# Shaping an antibody Fv against a BrnT family toxin

This site on a BrnT family bacterial toxin posed a mixed chemical problem. A strand offered backbone groups for hydrogen bonding, while nearby helices and loops presented aromatic and aliphatic side chains interspersed with charged ones. An antibody had to complement both kinds of surface at once.

Target sequence: MVYTKNKSFSFEWDNLKSEKNLKKHGVSFELAMTVFDDPWAWITTDEKHSTVTEVREWIVGLSDNGVLVVVFTKRLHGKVYRIISARAASRRERRIYEDFKKLSF

Starting Fv: VH: QVQLVQSGAEVKKPGSSVKVSCKASGYTFTSGFIHWVRQAPGQGLEWIGVIDIKFLLIAYNQKFKGRATITADKSTSTAYMELSSLRSEDTAVYYCARSGGRSSKDGGLFDVWGQGTLVTVSS VL: QIQLTQSPSSLSASVGDRVTITCSASSSNVDIYWYQQKPGKAPKAWIYKTSNLMSGVPSRFSGSGSGTDYTLTISSLQPEDFATYYCQQPKYGPTTFGGGTKVEIK

Folding the sequences together gives this model.
């Protein structure tokens, strides 16, 4: 399923994975994509879970409902972001988010 | 002493990518942030994004999300900015700059700038 | 994000004139930093946190302001002051710059 939120890129995901993620973590992928509108969000590469053919990244930012961690990969040269998983940020991850925001800006 | 030295000027065709480097010297690279800023000919300054070198955390200007990729290599004290899907509007001088703002006194100050890298996008 | 509007966009003045440039923010309580840029050169930090001069900046420069309205003033313009001046807010949201004010010596 493809969703367009920003003229620069759009989102996609597997609908069954989205339903499983909602059951497991209480986070829909629709909510997860709102993190990408947070100008304070930070991104880093998940080198441990990346492959030569699929680089996985984390974005941590404020969604429409709390700070989330969203795992994604870029497709089509960055025109499509595929959401892989999403969950609420831990207390430590929220602290890193606030500290990065304070130190960067 | 404290210095940011950037890679040389580049001429690119539309649709291609460019990767600009910024080598730091004279200070502890992991102690600071590196920002990327561009300036189109005759235009103002436009912030692209920032990397926290210590933790490799990156934030982007929303305008450049999807096209810009900021990275760093701690072993060579070098930051990089790659811009993909180039258009003629991307013709600009690209700067890296260090943020020295760890205290409230001068937080967010871009106190050291690289010399700039001219990227020209033409067909 | 916070919009910074500089005015004027350019001005011409004579050596010895008092020059004032303004930076208006779309929200109040920003910190305003100023940068000087000469042609062909990278910007230099000039004034930080509204009114603090960087080391080596001549005392004829001053900064002031509060709320949404901030100024950079040159009390007696010198030939070496021809440059473009940019304001910046680093405090709220992604850092943003004003559009610049070009100061030309008449």
């Amino acid at each position: 399923m493809v969703y367009t939120k920003n003229k620069s890129f759009s989102f996609e995901w597997d609908n069954l994975k989205s339903e499983k993620n909602l059951k497991k973590h209480g986070v829909s992928f629709e909510l997860a994509m709102t993190v990408f509108d947070d100008p304070w969000a930070w991104i880093t590469t998940d080198e441990k879970h990346s492959t030569v053919t699929e680089v996985r990244e984390w974005i941590v930012g404020l969604s429409d409902n709390g700070v989330l961690v969203v795992v994604f990969t870029k497709r089509l040269h960055g025109k499509v972001y595929r959401i892989i998983s999403a969950r609420a940020a831990s207390r430590r991850e929220r602290r890193i988010y606030e500290d990065f925001k304070k130190l960067s800006f | 002493q404290v210095q940011l030295v950037q890679s040389g000027a580049e001429v690119k065709k539309p649709g291609s990518s460019v990767k600009v480097s910024c080598k730091a010297s004279g200070y502890t690279f992991t102690s600071g942030f590196i920002h990327w800023v561009r300036q189109a000919p005759g235009q103002g300054l436009e912030w692209i994004g920032v990397i926290d070198i210590k933790f490799l955390l990156i934030a982007y200007n929303q305008k450049f999300k999807g096209r810009a990729t900021i990275t760093a290599d701690k072993s060579t004290s070098t930051a990089y900015m790659e811009l993909s899907s180039l258009r003629s509007e991307d013709t600009a001088v690209y700067y890296c700059a260090r943020s020295g703002g760890r205290s409230s006194k001068d937080g967010g100050l871009f106190d050291v700038w690289g010399q700039g890298t001219l990227v020209t996008v033409s067909s | 994000q916070i919009q910074l509007t500089q005015s004027p966009s350019s001005l011409s003045a004579s050596v010895g004139d008092r020059v004032t440039i303004t930076c208006s923010a779309s929200s109040s309580n920003v910190d305003i930093y100023w940068y000087q840029q000469k042609p062909g050169k990278a910007p230099k930090a000039w004034i930080y946190k509204t009114s603090n001069l960087m080391s080596g900046v001549p005392s004829r420069f001053s900064g002031s302001g509060s709320g949404t309205d901030y100024t950079l003033t040159i009390s007696s313009l010198q030939p070496e002051d021809f440059a473009t001046y940019y304001c910046q807010q680093p405090k709220y949201g992604p850092t943003t710059f004003g559009g610049g004010t070009k100061v030309e010596i008449k």

HC and LC mark the antibody's heavy and light chains, each numbered sequentially. All structures here were predicted by computer, and each outcome was calculated from the modelled interface rather than measured.

In the starting model, HC CDR-H2 ran along target I43 and T44 and rested against target W42 and F100, with HC CDR-H1 and framework residues extending the footprint. Each candidate was built from, and compared with, the best design so far, called the parent.

## 1. HC V50A + LC G93I + LC T95I

HC V50 in CDR-H2 grazed target F100. In CDR-L3, LC G93 lay just within reach of target W40 and F105, and LC T95 brushed target F105. The combination was predicted to be very harmful. No reliable binding pose emerged, so neither the smaller alanine nor either isoleucine could be singled out.

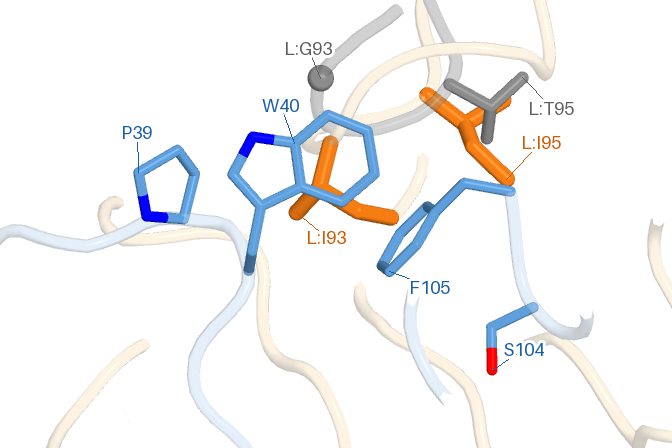
LC G93I + LC T95I are overlaid on the parent's pose near target P39, W40, S104 and F105, with old side chains gray, new ones orange and target residues blue. The close-ups each come from a single predicted structure, whose polar contacts are dashed; the description keeps to bonds found in a majority of the models.

## 2. LC K91E

This mutation reversed the charge of a CDR-L3 lysine that only skimmed target F105. It was expected to hurt, and the complex could not be modelled with confidence. So faint a contact did not explain the loss.

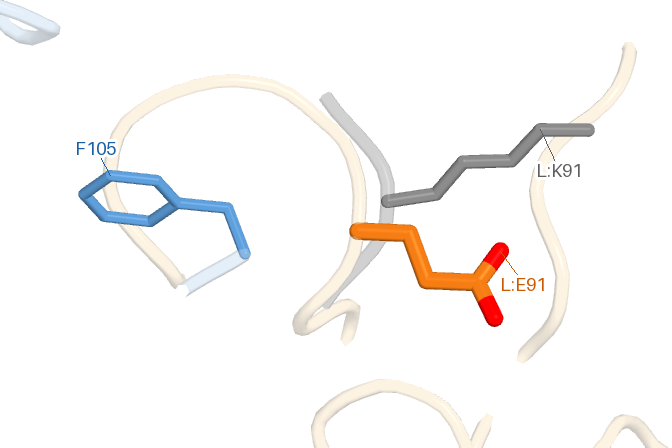
LC K91E is overlaid on the parent's pose beside target F105.

## 3. HC I58F

Phenylalanine replaced HC I58, whose backbone was hydrogen-bonded to that of target I43. The swap was expected to hurt badly and left the pose uncertain. Although the bond belonged to the main chain, a bulky ring may have disturbed the packing that held CDR-H2 in position.

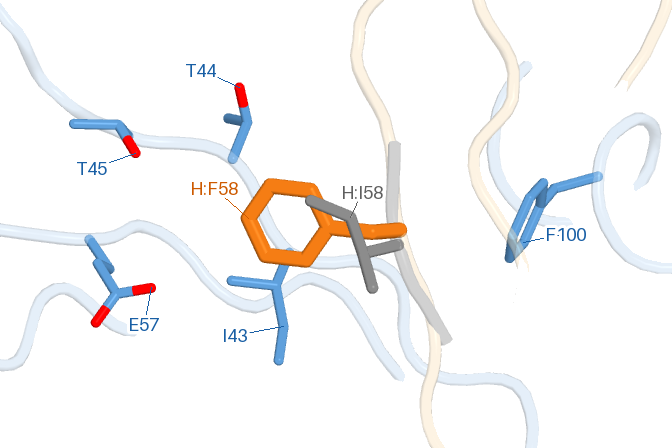
HC I58F is shown with target I43, T44, T45, E57 and F100.

## 4. HC I58D

The same isoleucine, paired with target I43, became a small, charged aspartate. This too was predicted to be very harmful, with no dependable pose. Taken with phenylalanine, it suggested that the backbone pairing relied on a side chain that was both nonpolar and moderate in size.

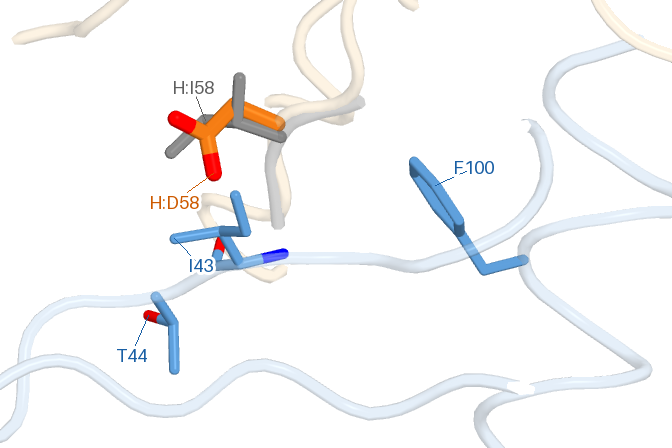
HC I58D is superimposed on the parent's pose near target I43, T44 and F100.

## 5. LC P90L

LC P90, in marginal contact with target F105, was changed to leucine. The prediction was for severe harm, and the antibody could not be placed reliably. Proline restricts backbone rotation, so its likely role was to shape CDR-L3.

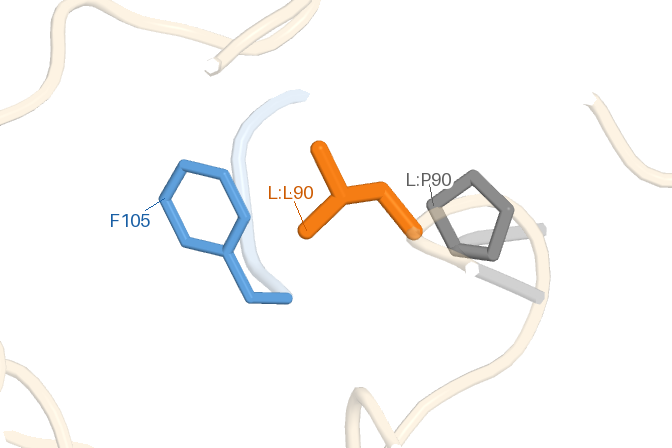
LC P90L is shown beside target F105.

## 6. LC G93P

Proline replaced the flexible glycine that lightly touched target W40 and F105. This mutation was predicted to be very helpful, and the candidate became the parent.

The new ring nestled against target P39 and W40. Elsewhere, HC V50 met target F105, HC K65 met target F9, and HC S84 hydrogen-bonded to the backbone of target H77, while HC Q62 lost its bond to the backbone of target D37. Proline packs well against aromatic rings, and here it probably added nonpolar contact while stiffening the loop.

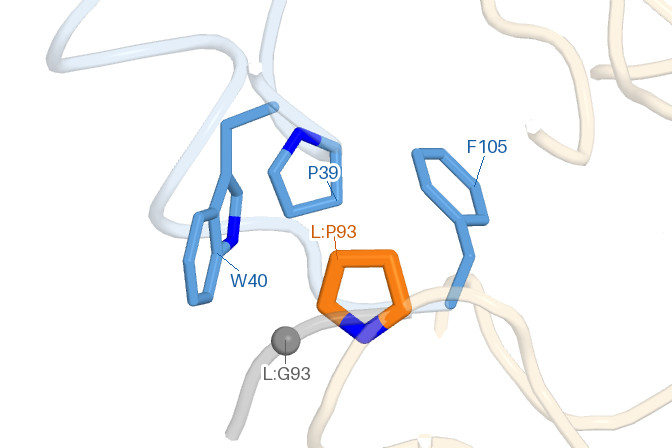
LC G93P is shown with target P39, W40 and F105.

## 7. HC F55R

HC F55 in CDR-H2, which only grazed target T44, became arginine. The change was expected to help and was carried forward with LC G93P.

Arginine made only glancing contacts with target T44, I96 and D99. HC D52 gained packing against target F100, whereas HC W47 and V50 lost theirs against target F105, and the HC S84 bond disappeared. A positive charge near acidic target D99 was a plausible benefit, although this model showed no salt bridge.

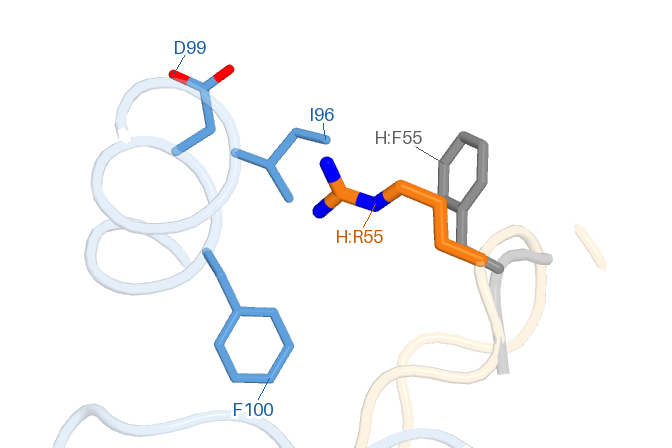
HC F55R is shown with target I96, D99 and F100.

## 8. HC L56F

HC L56, whose backbone hydrogen-bonded to target T44, was enlarged to phenylalanine. The mutation was predicted to be harmful. The bond survived, but neighbouring HC L57 no longer rested on target T44, suggesting that the ring had nudged the loop without adding a useful contact.

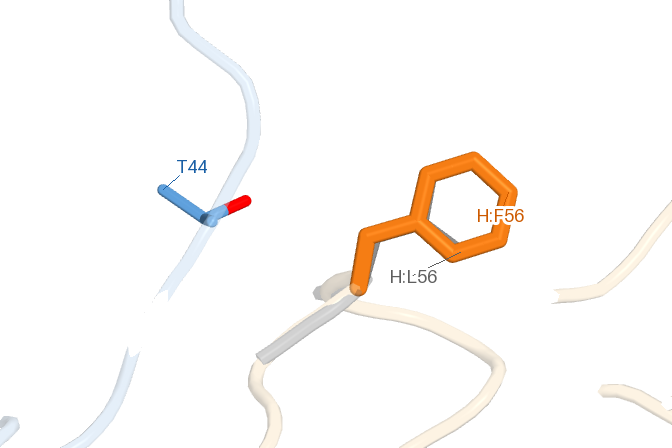
HC L56F is shown beside target T44.

## 9. HC G108L

Leucine replaced a CDR-H3 glycine at the fringe of target L103 and S104. Predicted to be harmless but no improvement, it was not kept. The leucine did lean on target F105, but that gain may have been offset by the loss of glycine's backbone freedom.

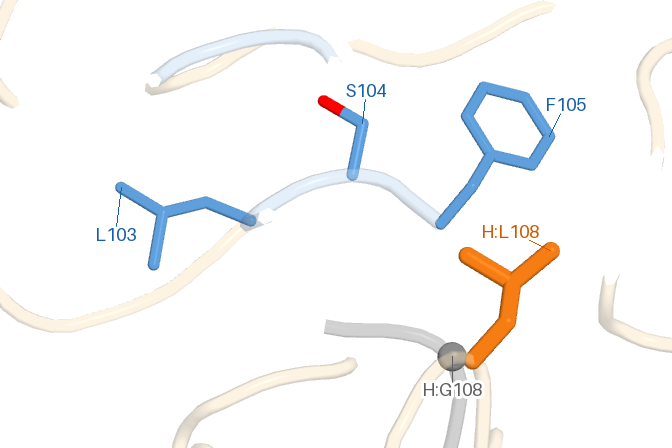
HC G108L is shown with target L103, S104 and F105.

## 10. HC F33M + HC L57W + LC P90N

In the parent, HC F33 in CDR-H1 pressed against target L103, HC L57 sat among target W42, T44 and F100, and LC P90 brushed target S104. Replacing all three was expected to hurt greatly, and no trustworthy pose resulted. Altered packing or a looser CDR-L3 could have been responsible, but this candidate could not separate them.

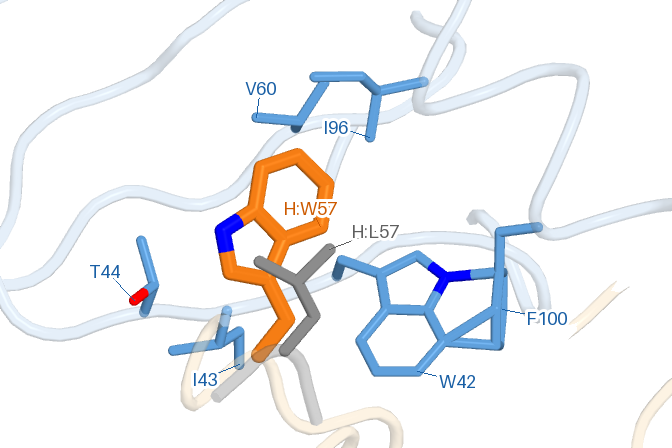
HC L57W is shown with target W42, I43, T44, V60, I96 and F100.

## 11. HC L57S

Here HC L57 alone was changed, putting a small polar serine where leucine had touched target W42, T44 and F100. The result was predicted to be very harmful, leaving the binding geometry unresolved. Serine probably lacked the nonpolar bulk to span the two aromatic side chains.

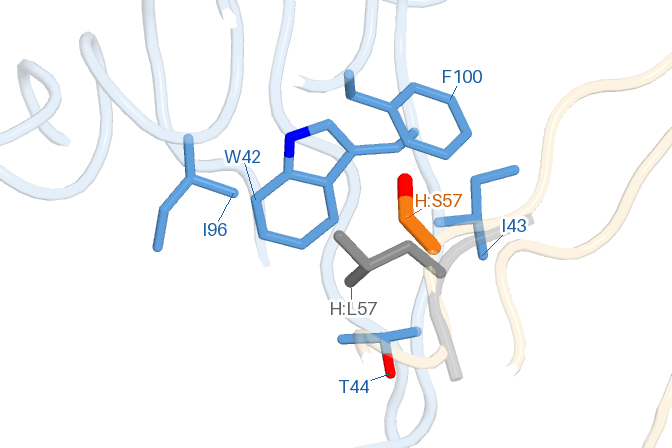
HC L57S is overlaid on the parent's pose near target W42, I43, T44, I96 and F100.

## 12. LC K91W

LC K91, now loosely touching target W40 and S104, became tryptophan. Severe harm was predicted, again without a credible pose. Since glutamate had also fared poorly, lysine's positive charge or flexibility may have mattered in ways its sparse contacts did not reveal.

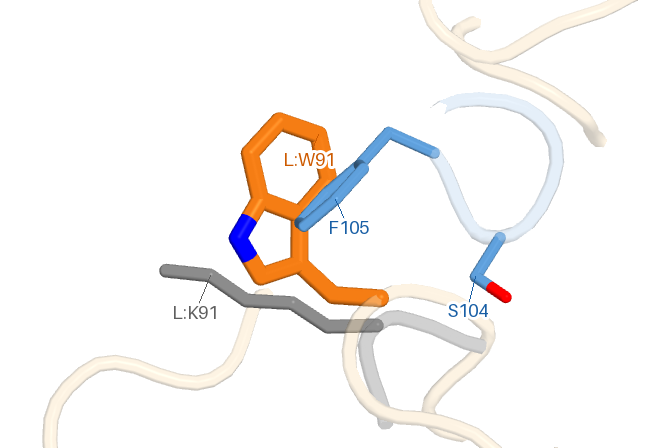
LC K91W is superimposed on the parent's pose near target S104 and F105.

## 13. HC L57W

Tryptophan, this time on its own, replaced the leucine lying against target W42, T44 and F100. It was expected to hurt substantially. The ring kept target W42 and T44 and reached target V60 and I96, but it lost target F100 and the pose shifted. It seemed too large for the space, so touching more residues did not mean a better fit.

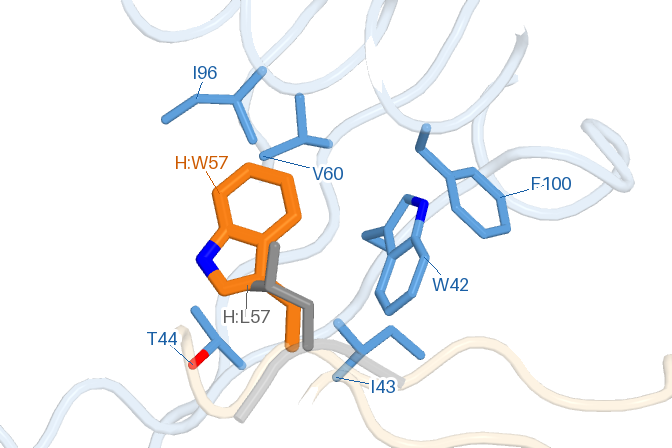
HC L57W is shown among target W42, I43, T44, V60, I96 and F100.

## 14. HC G100R + HC D106G + LC Y92F

HC G100 and D106 in CDR-H3 had no consistent contact with the target, while LC Y92 lay against target W40. Together the mutations were predicted to be helpful, and all three passed into the new parent.

LC F92 stayed on target W40, and neither new HC residue engaged the target steadily. The gains appeared elsewhere: HC R55 formed a salt bridge with target D99, and HC W47 and LC P93 packed against target F105. A reshaped, more positive CDR-H3 or the loss of the tyrosine hydroxyl may have settled the interface, but no single mutation could be credited.

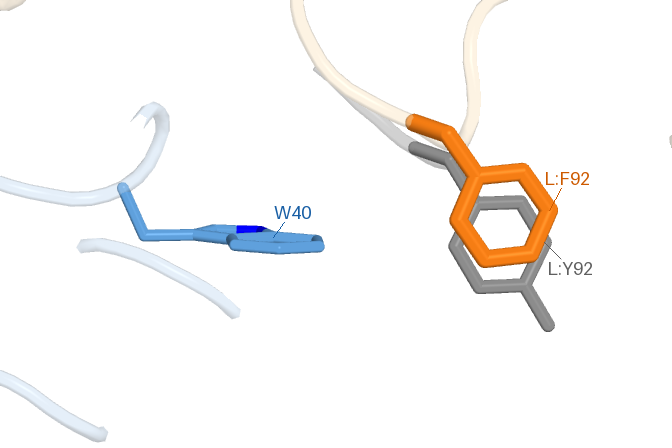
LC Y92F is shown beside target W40.

## 15. HC R55S

Serine replaced the arginine that formed the salt bridge with target D99. This was expected to hurt a great deal. Short and uncharged, serine merely grazed target T44. With arginine ranked above both phenylalanine and serine, a long, positively charged side chain appeared to suit this position.

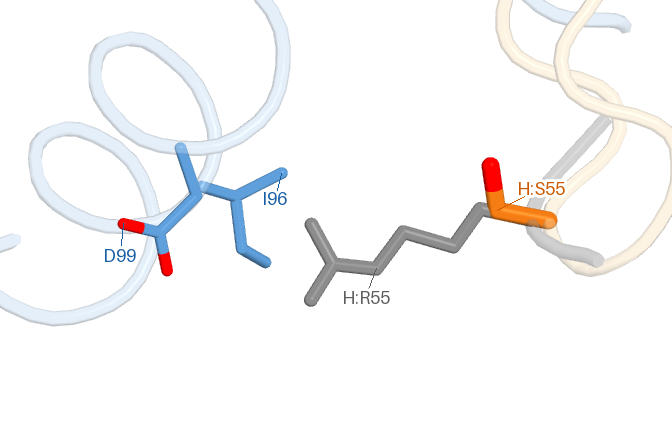
HC R55S is shown with target I96 and D99.

## 16. HC F33M + HC L57Y + HC A59S

HC F33 had rested on target L103 and S104, HC L57 on target W42, T44 and F100, and HC A59 on target F100. The trio of mutations was predicted to be very harmful.

HC M33 met target F100 instead, and HC Y57 touched target W42 and I96. HC S59 kept target F100 and added a hydrogen bond to the backbone of target A41. However, the HC R55 salt bridge and the LC F92 contact with target W40 were lost. Crowding at HC position 57 would fit the tryptophan result, though tyrosine was never tested alone.

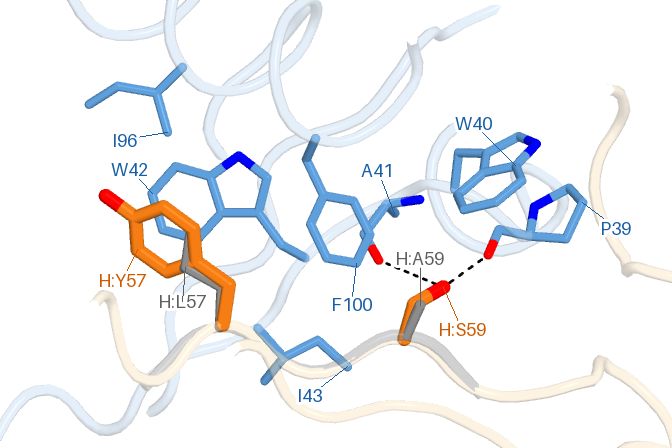
HC L57Y + HC A59S are shown with target P39, W40, A41, W42, I43, I96 and F100.

## The best design and what the target favored

Candidate 14 was the overall best, carrying HC F55R + HC G100R + HC D106G + LC Y92F + LC G93P. Its interface was modelled with confidence and predicted to be far better than the starting one.

Final Fv: VH: QVQLVQSGAEVKKPGSSVKVSCKASGYTFTSGFIHWVRQAPGQGLEWIGVIDIKRLLIAYNQKFKGRATITADKSTSTAYMELSSLRSEDTAVYYCARSRGRSSKGGGLFDVWGQGTLVTVSS VL: QIQLTQSPSSLSASVGDRVTITCSASSSNVDIYWYQQKPGKAPKAWIYKTSNLMSGVPSRFSGSGSGTDYTLTISSLQPEDFATYYCQQPKFPPTTFGGGTKVEIK

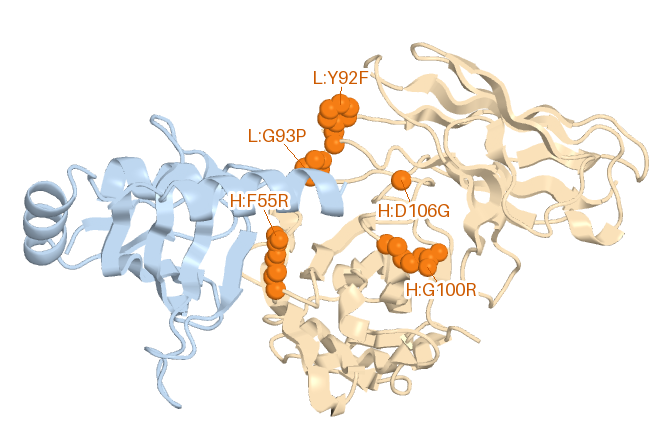
The whole final complex is shown with the target pale blue, the antibody pale orange and the side chains that differ from the start as orange spheres.

The predictions favored an interface centred on CDR-H2, with the backbones of HC L56 and I58 bonded to target T44 and I43. Medium-sized aliphatic side chains did best along this stretch, including HC L57 against target W42 and F100. Beside them, HC position 55 did best with arginine, long enough to pair its charge with target D99.

In CDR-L3, the models preferred a compact, rigid proline at LC position 93 against target P39, W40 and F105, alongside an aromatic ring at LC position 92 on target W40. HC F33 and W47 covered the target's C-terminal residues, although their individual contributions were not isolated.

The predictions argued against aromatic side chains at HC positions 56 to 58, against small polar ones at HC positions 55, 57 and 58, and against replacing LC P90 or K91, however slight their direct contacts looked.